# Substitutions in a nanobody against an archaeal AsnC/Lrp protein

The target is a protein from Candidatus Thorarchaeota that contains the ligand-binding domain of the AsnC/Lrp transcription regulators. The site is a glutamate-rich surface spanning a helix, a loop and the adjoining strand.

Target sequence: MALTAFILVKVEGMTNREVLEQIIALEETEEAYIIFGAFDIIVKALFKSNEDMSAYVVEKLRGIDGVGETQTNVCATCD

Starting nanobody (VHH): QVQLVESGGGLVQAGGSLRLSCAASGFTFSDFVSAWFRRAPGKEREFVAAIFWISGGAYYTDSVKGRFTISRDHAKNTVSLQMNSLRPEDTAVYYCARLERLYSIVRSYYYDYWGQGTRVTVSA

Predicted complex (target, then binder):
Amino acid sequence: MALTAFILVKVEGMTNREVLEQIIALEETEEAYIIFGAFDIIVKALFKSNEDMSAYVVEKLRGIDGVGETQTNVCATCD
Amino acid sequence: QVQLVESGGGLVQAGGSLRLSCAASGFTFSDFVSAWFRRAPGKEREFVAAIFWISGGAYYTDSVKGRFTISRDHAKNTVSLQMNSLRPEDTAVYYCARLERLYSIVRSYYYDYWGQGTRVTVSA
Repeated sequence: MALTAFILVKVEGMTNREVLEQIIALEETEEAYIIFGAFDIIVKALFKSNEDMSAYVVEKLRGIDGVGETQTNVCATCD
Repeated sequence: QVQLVESGGGLVQAGGSLRLSCAASGFTFSDFVSAWFRRAPGKEREFVAAIFWISGGAYYTDSVKGRFTISRDHAKNTVSLQMNSLRPEDTAVYYCARLERLYSIVRSYYYDYWGQGTRVTVSA
């Protein structure tokens, strides 16, 4: 069973492209896009569990230089 | 249509080095990722290394970090993989691939173009 999440990322101190390139290199990342609005990048990612999702966000995503605030939105109807 | 052709494979002793090259022909307007994947006998293709064409940002699977270096040459339209300190477990057919969309660079499924492969054999 897979969990899908859409994670909004605010970029700080780096270019959006520099951060994007690091995000799409992560194994859990399916796709990512630079966006307009309150956040700078939206990430679609897949996980085996809530524990794996939390580890990705806290350890991998927020571990990237230039990643500031993140907001995780678990997909309600994605399979 | 992009065509990719690998070269530089061969037989080498453990601890040795090889340099693989991937020549591209055809045309693309956008930034893209060039990558090397490999397939050992009886195994699935696995990600080795990737480089973003414009930025030069390079990414490696853990087992090759510090030993392999991916590079690109804009003038020659080539991507290379310098493989140092080779081990028998590096034995595989190595494939050059190109991804033109903003998808995961480590998943072979997303890559749009593939070369024919070049065989690397590392003897003990």

Numbering is sequential along each chain and follows no antibody scheme. Initially, the binder's CDR1 and CDR2 loops meet the target helix between Arg17 and Ala25, while CDR3 reaches from that helix to target Glu30 and Glu31.

All structures here are computed, and each substitution's effect is inferred from a prediction rather than measured. Each variant is compared with the parent sequence, the best design so far.

## Arginine in place of Tyr59

Does arginine in place of Tyr59 make this binder stickier? No, it is predicted to be about equally sticky. The CDR2 tyrosine rests against target Gln22 and Ala25. Arginine keeps only the Ala25 contact, suggesting that Gln22 contributes little here. Tyrosine stays.

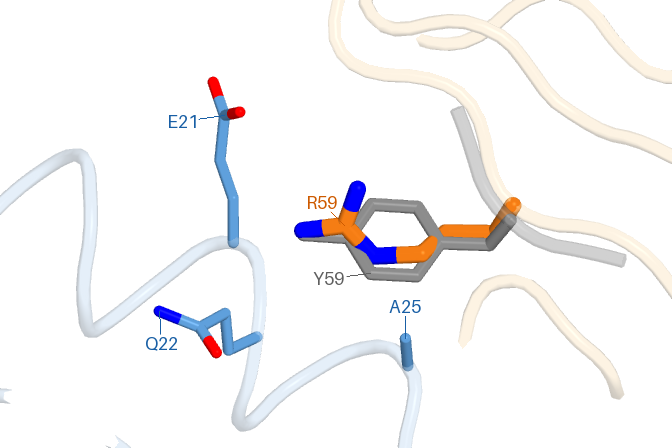
Binder Tyr59 (gray) and its arginine replacement (orange), with target Glu21, Gln22 and Ala25 (blue). Dashes in these pictures mark polar contacts in a single prediction; the description keeps to bonds found in a majority of the models.

## Tyrosine in place of Ser55

Does tyrosine in place of Ser55 help or harm binding? It harms predicted binding. The small CDR2 serine hydrogen-bonds to target Glu21, whereas tyrosine cannot be placed reliably. Its ring may be too bulky to preserve that bond.

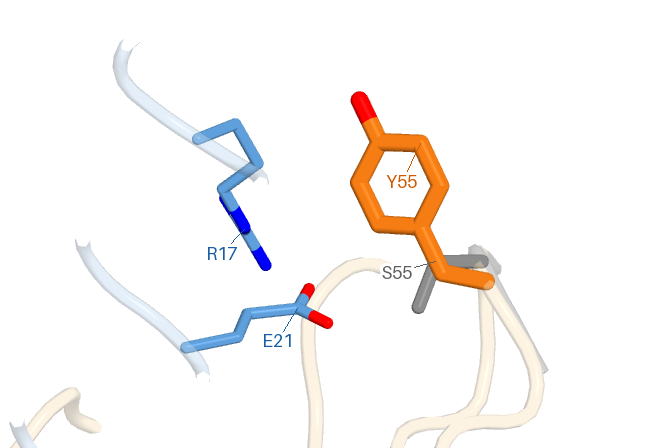
Tyrosine in place of Ser55, with target Arg17 and Glu21.

## Leucine in place of Tyr103

What is leucine in place of Tyr103 likely to do to binding? It is predicted to enhance it greatly, and this variant becomes the parent sequence. The CDR3 tyrosine lies against target Glu31, while leucine contacts both Glu31 and Tyr33.

Nearby, binder Arg107 and Tyr110 gain hydrogen bonds to the backbones of target Thr29 and Glu30, respectively, and binder Ser104 loses its backbone bond to Glu30. Removing the rigid ring may let the loop settle better.

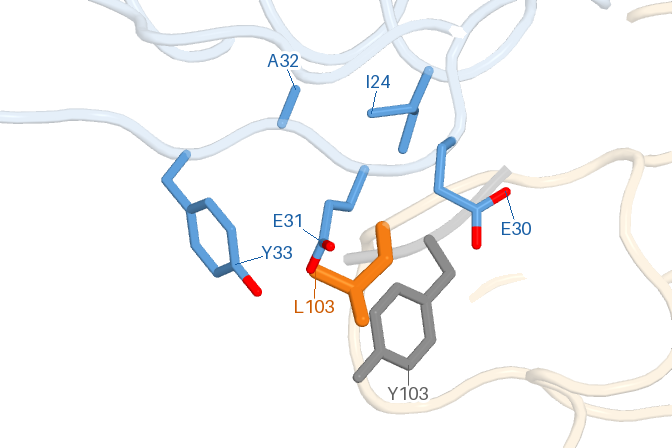
Leucine in place of Tyr103, with target Ile24, Glu30, Glu31, Ala32 and Tyr33.

## Serine in place of Phe29

Is the binder stickier with serine in place of Phe29? Yes, it is modelled as stickier, and serine is carried forward. Neither residue at this CDR1 position touches the target consistently. A close approach between two negative charges, binder Asp31 and target Glu21, disappears, so the benefit may be indirect.

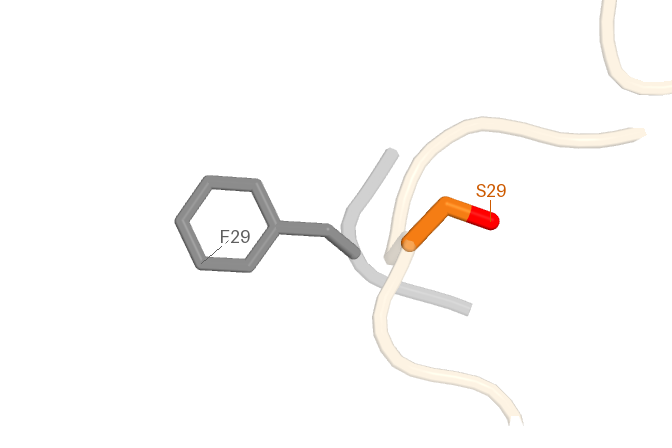
Serine in place of Phe29, with no target residue near enough to draw.

## Arginine in place of Leu103

Does arginine in place of Leu103 help or harm? Neither, really, in the prediction, so leucine stays. Arginine keeps the contact with target Glu31 and trades Tyr33 packing for a backbone hydrogen bond with target Ala32. Touching Tyr33 therefore seems to be only one way to fit here.

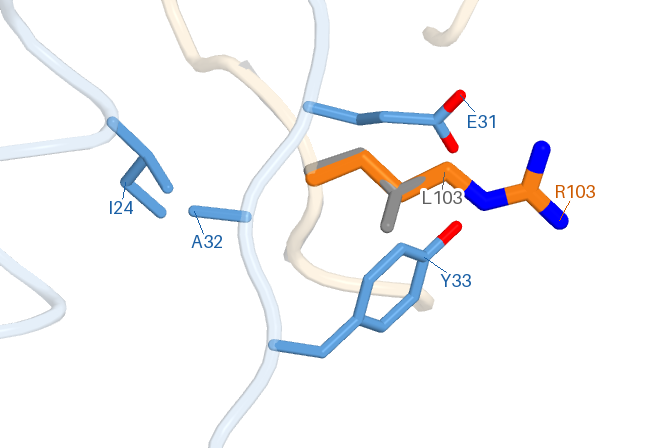
Arginine in place of Leu103, with target Ile24, Glu31, Ala32 and Tyr33.

## Glycine in place of Leu102

What should we expect from glycine in place of Leu102? Much weaker predicted binding. This CDR3 leucine only grazes target Arg17, Ile24 and Ala32. Glycine gains a backbone bond to Ala32, but binder Leu103 leaves target Tyr33 and contacts around target Glu30 rearrange. Glycine's flexibility may undermine the loop's shape.

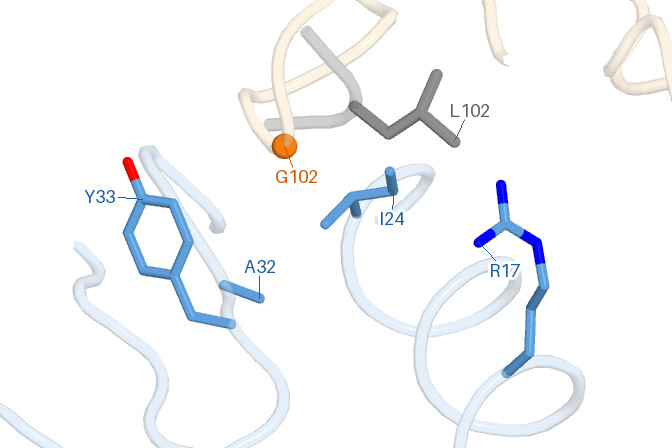
Glycine in place of Leu102, with target Arg17, Ile24, Ala32 and Tyr33.

## Leucine in place of Tyr110

Does leucine in place of Tyr110 make the binder stickier? No, it is computed to be less sticky. The CDR3 tyrosine hydrogen-bonds to both the side chain and backbone of target Glu30. Leucine has no hydroxyl to offer and merely brushes that glutamate.

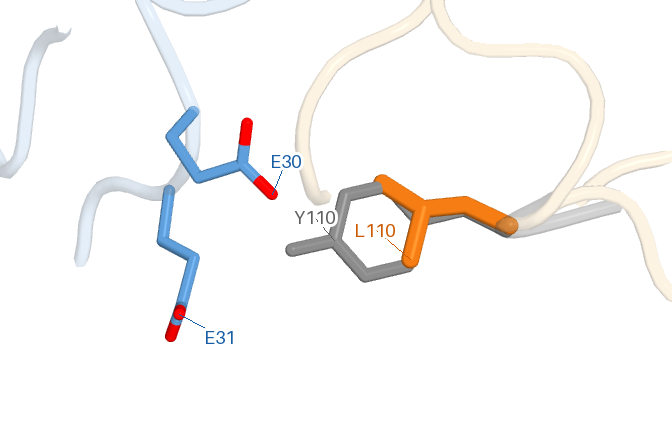
Leucine in place of Tyr110, with target Glu30 and Glu31.

## Tyrosine in place of Phe52

Is tyrosine in place of Phe52 helpful or harmful? Very harmful to predicted binding. Both rings at this CDR2 position lie against target Glu21 and Ile24, and tyrosine adds a hydrogen bond to the Glu21 backbone.

However, binder Leu103 loses target Tyr33, and binder Tyr110 loses its bond to the target Glu30 backbone. Accommodating the hydroxyl may shift the interface at a cost that new contacts do not repay.

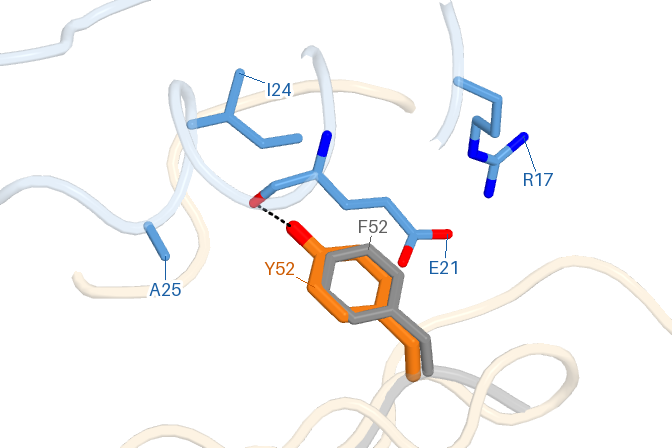
Tyrosine in place of Phe52, with target Arg17, Glu21, Ile24 and Ala25.

## Tyrosine in place of Ser104

How is tyrosine in place of Ser104 likely to affect binding? It is predicted to diminish it sharply. The CDR3 serine lightly touches target Ile24, Thr29 and Glu30. Tyrosine's position is uncertain, so crowding is a plausible but unconfirmed explanation.

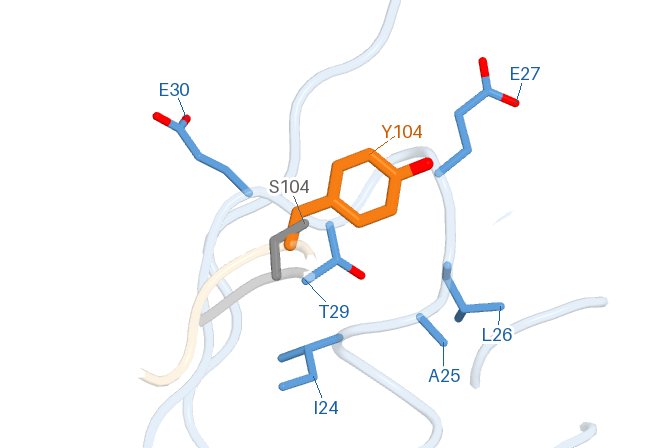
Tyrosine in place of Ser104, with target Ile24 through Glu27, Thr29 and Glu30.

## Glutamine in place of Phe52

Does glutamine in place of Phe52 give a stickier binder? No, the modelled binder is far less sticky. Glutamine still meets target Glu21 but loses Ile24, a natural hydrophobic partner for the ring. Added contacts from binder Leu102 and Ser104 apparently cannot compensate.

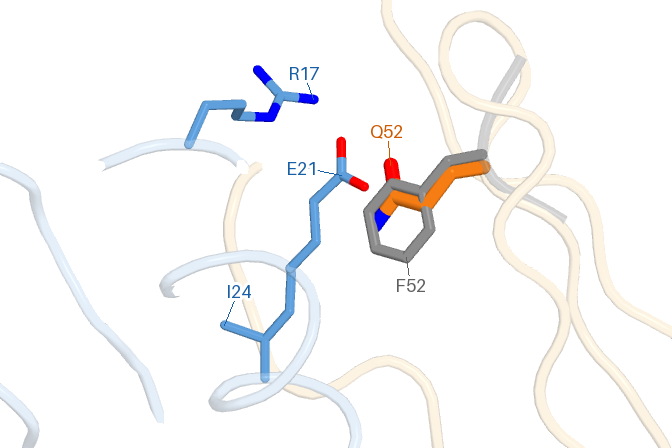
Glutamine in place of Phe52, with target Arg17, Glu21 and Ile24.

## Asparagine in place of Phe52

Will asparagine in place of Phe52 help or harm? It harms predicted binding greatly. The short amide hydrogen-bonds to target Glu21 but gives up Ile24. Although new contacts form elsewhere, binder Ser55 loses its own bond to Glu21, and binder Leu103 leaves target Glu31. Polar bonds seem a poor exchange for the ring's packing.

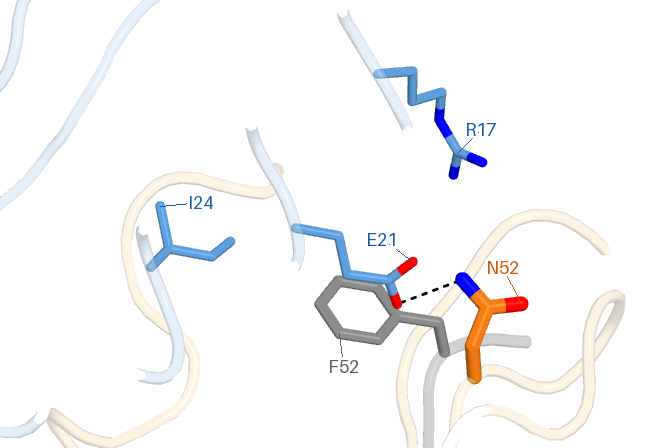
Asparagine in place of Phe52, with target Arg17, Glu21 and Ile24.

## Histidine in place of Tyr59

What is histidine in place of Tyr59 likely to do? Next to nothing, by prediction, and tyrosine is retained. In the current parent sequence, tyrosine rests only on target Ala25, and histidine does likewise. That contact appears undemanding.

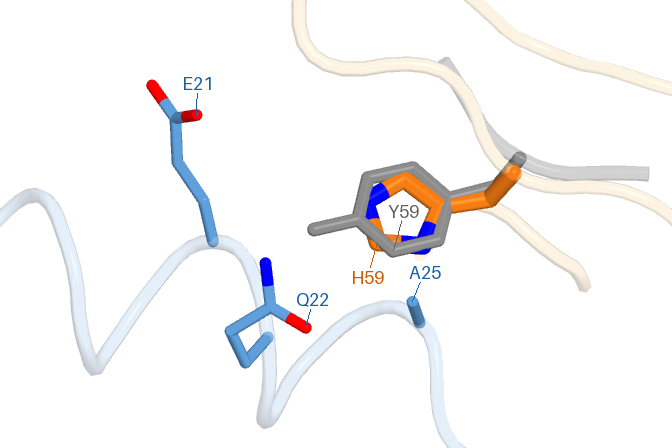
Histidine in place of Tyr59, with target Glu21, Gln22 and Ala25.

## Asparagine in place of Tyr109

Is the binder stickier with asparagine in place of Tyr109? No, it is expected to be less sticky. This CDR3 tyrosine hydrogen-bonds to target Glu30, while asparagine, probably too short, makes no lasting contact. Among other shifts, binder Arg107 and Tyr110 lose bonds to the backbones of target Glu27 and Glu30, respectively.

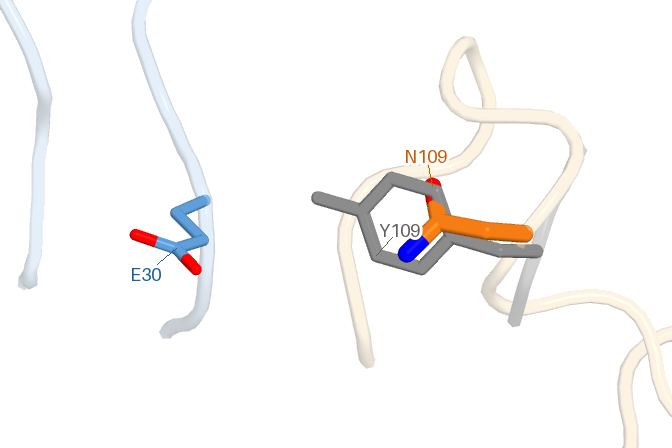
Asparagine in place of Tyr109, with target Glu30.

## Threonine in place of Ser104

Does threonine in place of Ser104 help or hurt? It hurts predicted binding. Where serine makes only glancing contact, threonine hydrogen-bonds to the backbones of target Ile24 and Thr29 and presses against Glu30. Meanwhile, binder Tyr110 swaps its bond to the Glu30 backbone for one to target Glu31. The contacts do not clearly explain the loss, though the extra methyl may displace the loop.

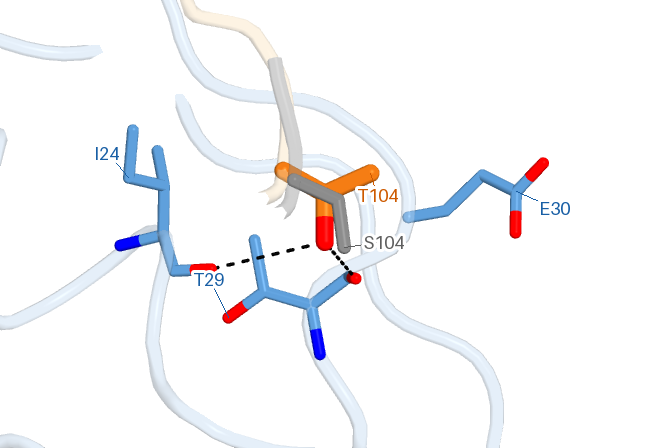
Threonine in place of Ser104, with target Ile24, Thr29 and Glu30.

## Isoleucine in place of Phe52

What might isoleucine in place of Phe52 do to binding? It is predicted to weaken it greatly. Isoleucine retains target Glu21 but loses Ile24, which binder Leu102 now contacts. Hydrophobicity alone seems insufficient without the flat ring's reach.

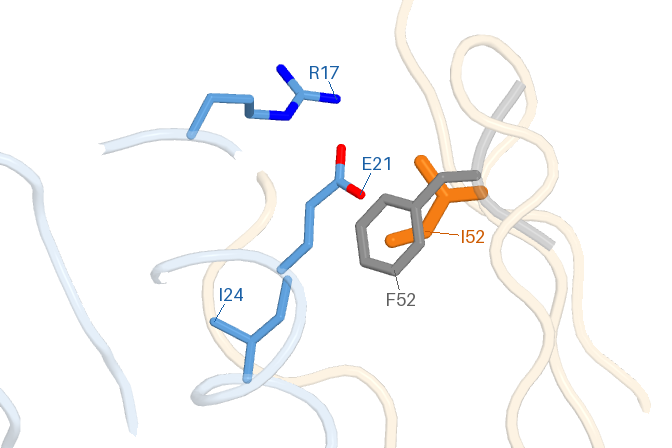
Isoleucine in place of Phe52, with target Arg17, Glu21 and Ile24.

## Leucine in place of Ile105

Does leucine in place of Ile105 make the binder stickier? Yes, it is predicted to, and leucine joins the parent sequence. Both isomers at this CDR3 position form a backbone hydrogen bond with target Ile24 and nestle against Ile24 and Ala25. These unchanged contacts leave the gain unexplained, although branching farther from the backbone may fit better.

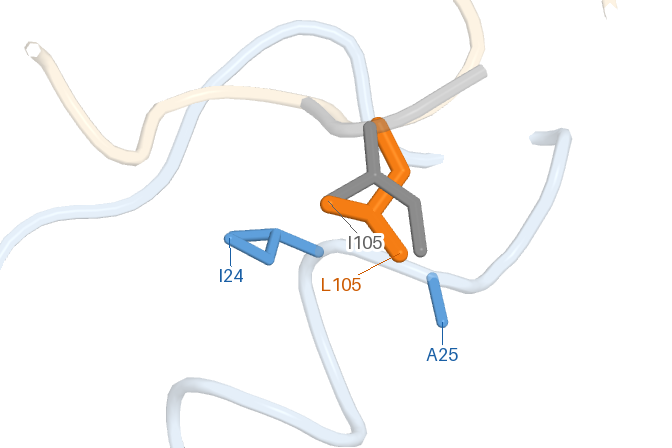
Leucine in place of Ile105, with target Ile24 and Ala25.

## Phenylalanine in place of Asp31

Would phenylalanine in place of the binder's Asp31 help or harm? It severely harms computed binding. The CDR1 aspartate forms a salt bridge with target Arg17. The uncharged ring finds no stable contact, suggesting that this charge pair is an important anchor.

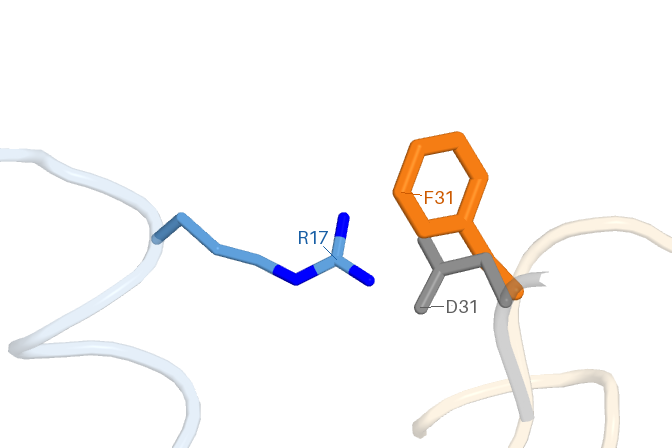
Phenylalanine in place of Asp31, with target Arg17.

## Leucine in place of Tyr109

What is leucine in place of Tyr109 likely to do to binding? It is predicted to diminish it. Tyrosine's hydrogen bond to target Glu30 vanishes, and leucine makes no consistent contact. Glu30 also loses a salt bridge with binder Arg107 and a hydrogen bond from binder Tyr110, so these residues may support one another.

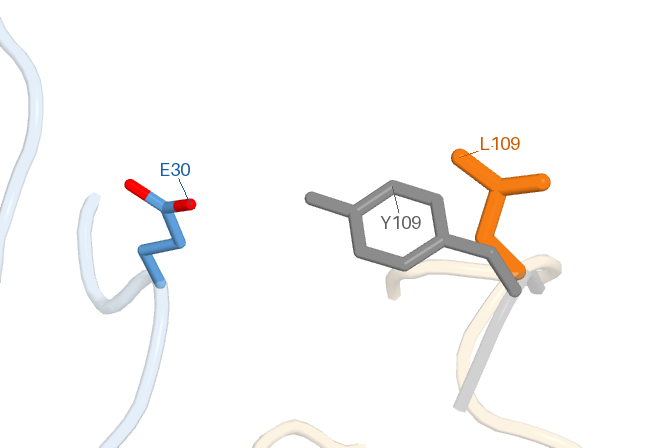
Leucine in place of Tyr109, with target Glu30.

## What this target wants from a binder

The best variant carries serine in place of Phe29, leucine in place of Tyr103 and leucine in place of Ile105. It is predicted to bind far better than the start, with a confidently modelled interface.

Final sequence: QVQLVESGGGLVQAGGSLRLSCAASGFTSSDFVSAWFRRAPGKEREFVAAIFWISGGAYYTDSVKGRFTISRDHAKNTVSLQMNSLRPEDTAVYYCARLERLLSLVRSYYYDYWGQGTRVTVSA

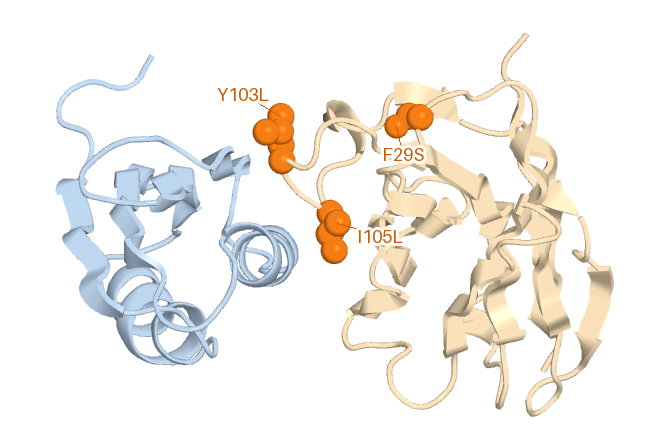
The final complex, with the target pale blue, the binder pale orange and the substituted side chains as orange spheres.

Along the target helix, the predictions favor an acidic binder Asp31 opposite Arg17, a small polar binder Ser55 beside Glu21, and hydrophobic cover for target Ile24 from binder Phe52 and Leu105. Around target Glu30, they favor the positive charge of binder Arg107 and the hydrogen-bonding side chains of binder Tyr109 and Tyr110. Elsewhere in the binder, leucine or arginine suits position 103, serine outperforms phenylalanine at 29, and position 59 tolerates tyrosine, histidine or arginine.

The predictions argue against replacing binder Phe52, even with tyrosine, enlarging Ser55 or Ser104, putting glycine at 102, or removing the partners of target Arg17 and Glu30. An added hydrogen bond at one position is worth judging alongside what the rest of the interface loses.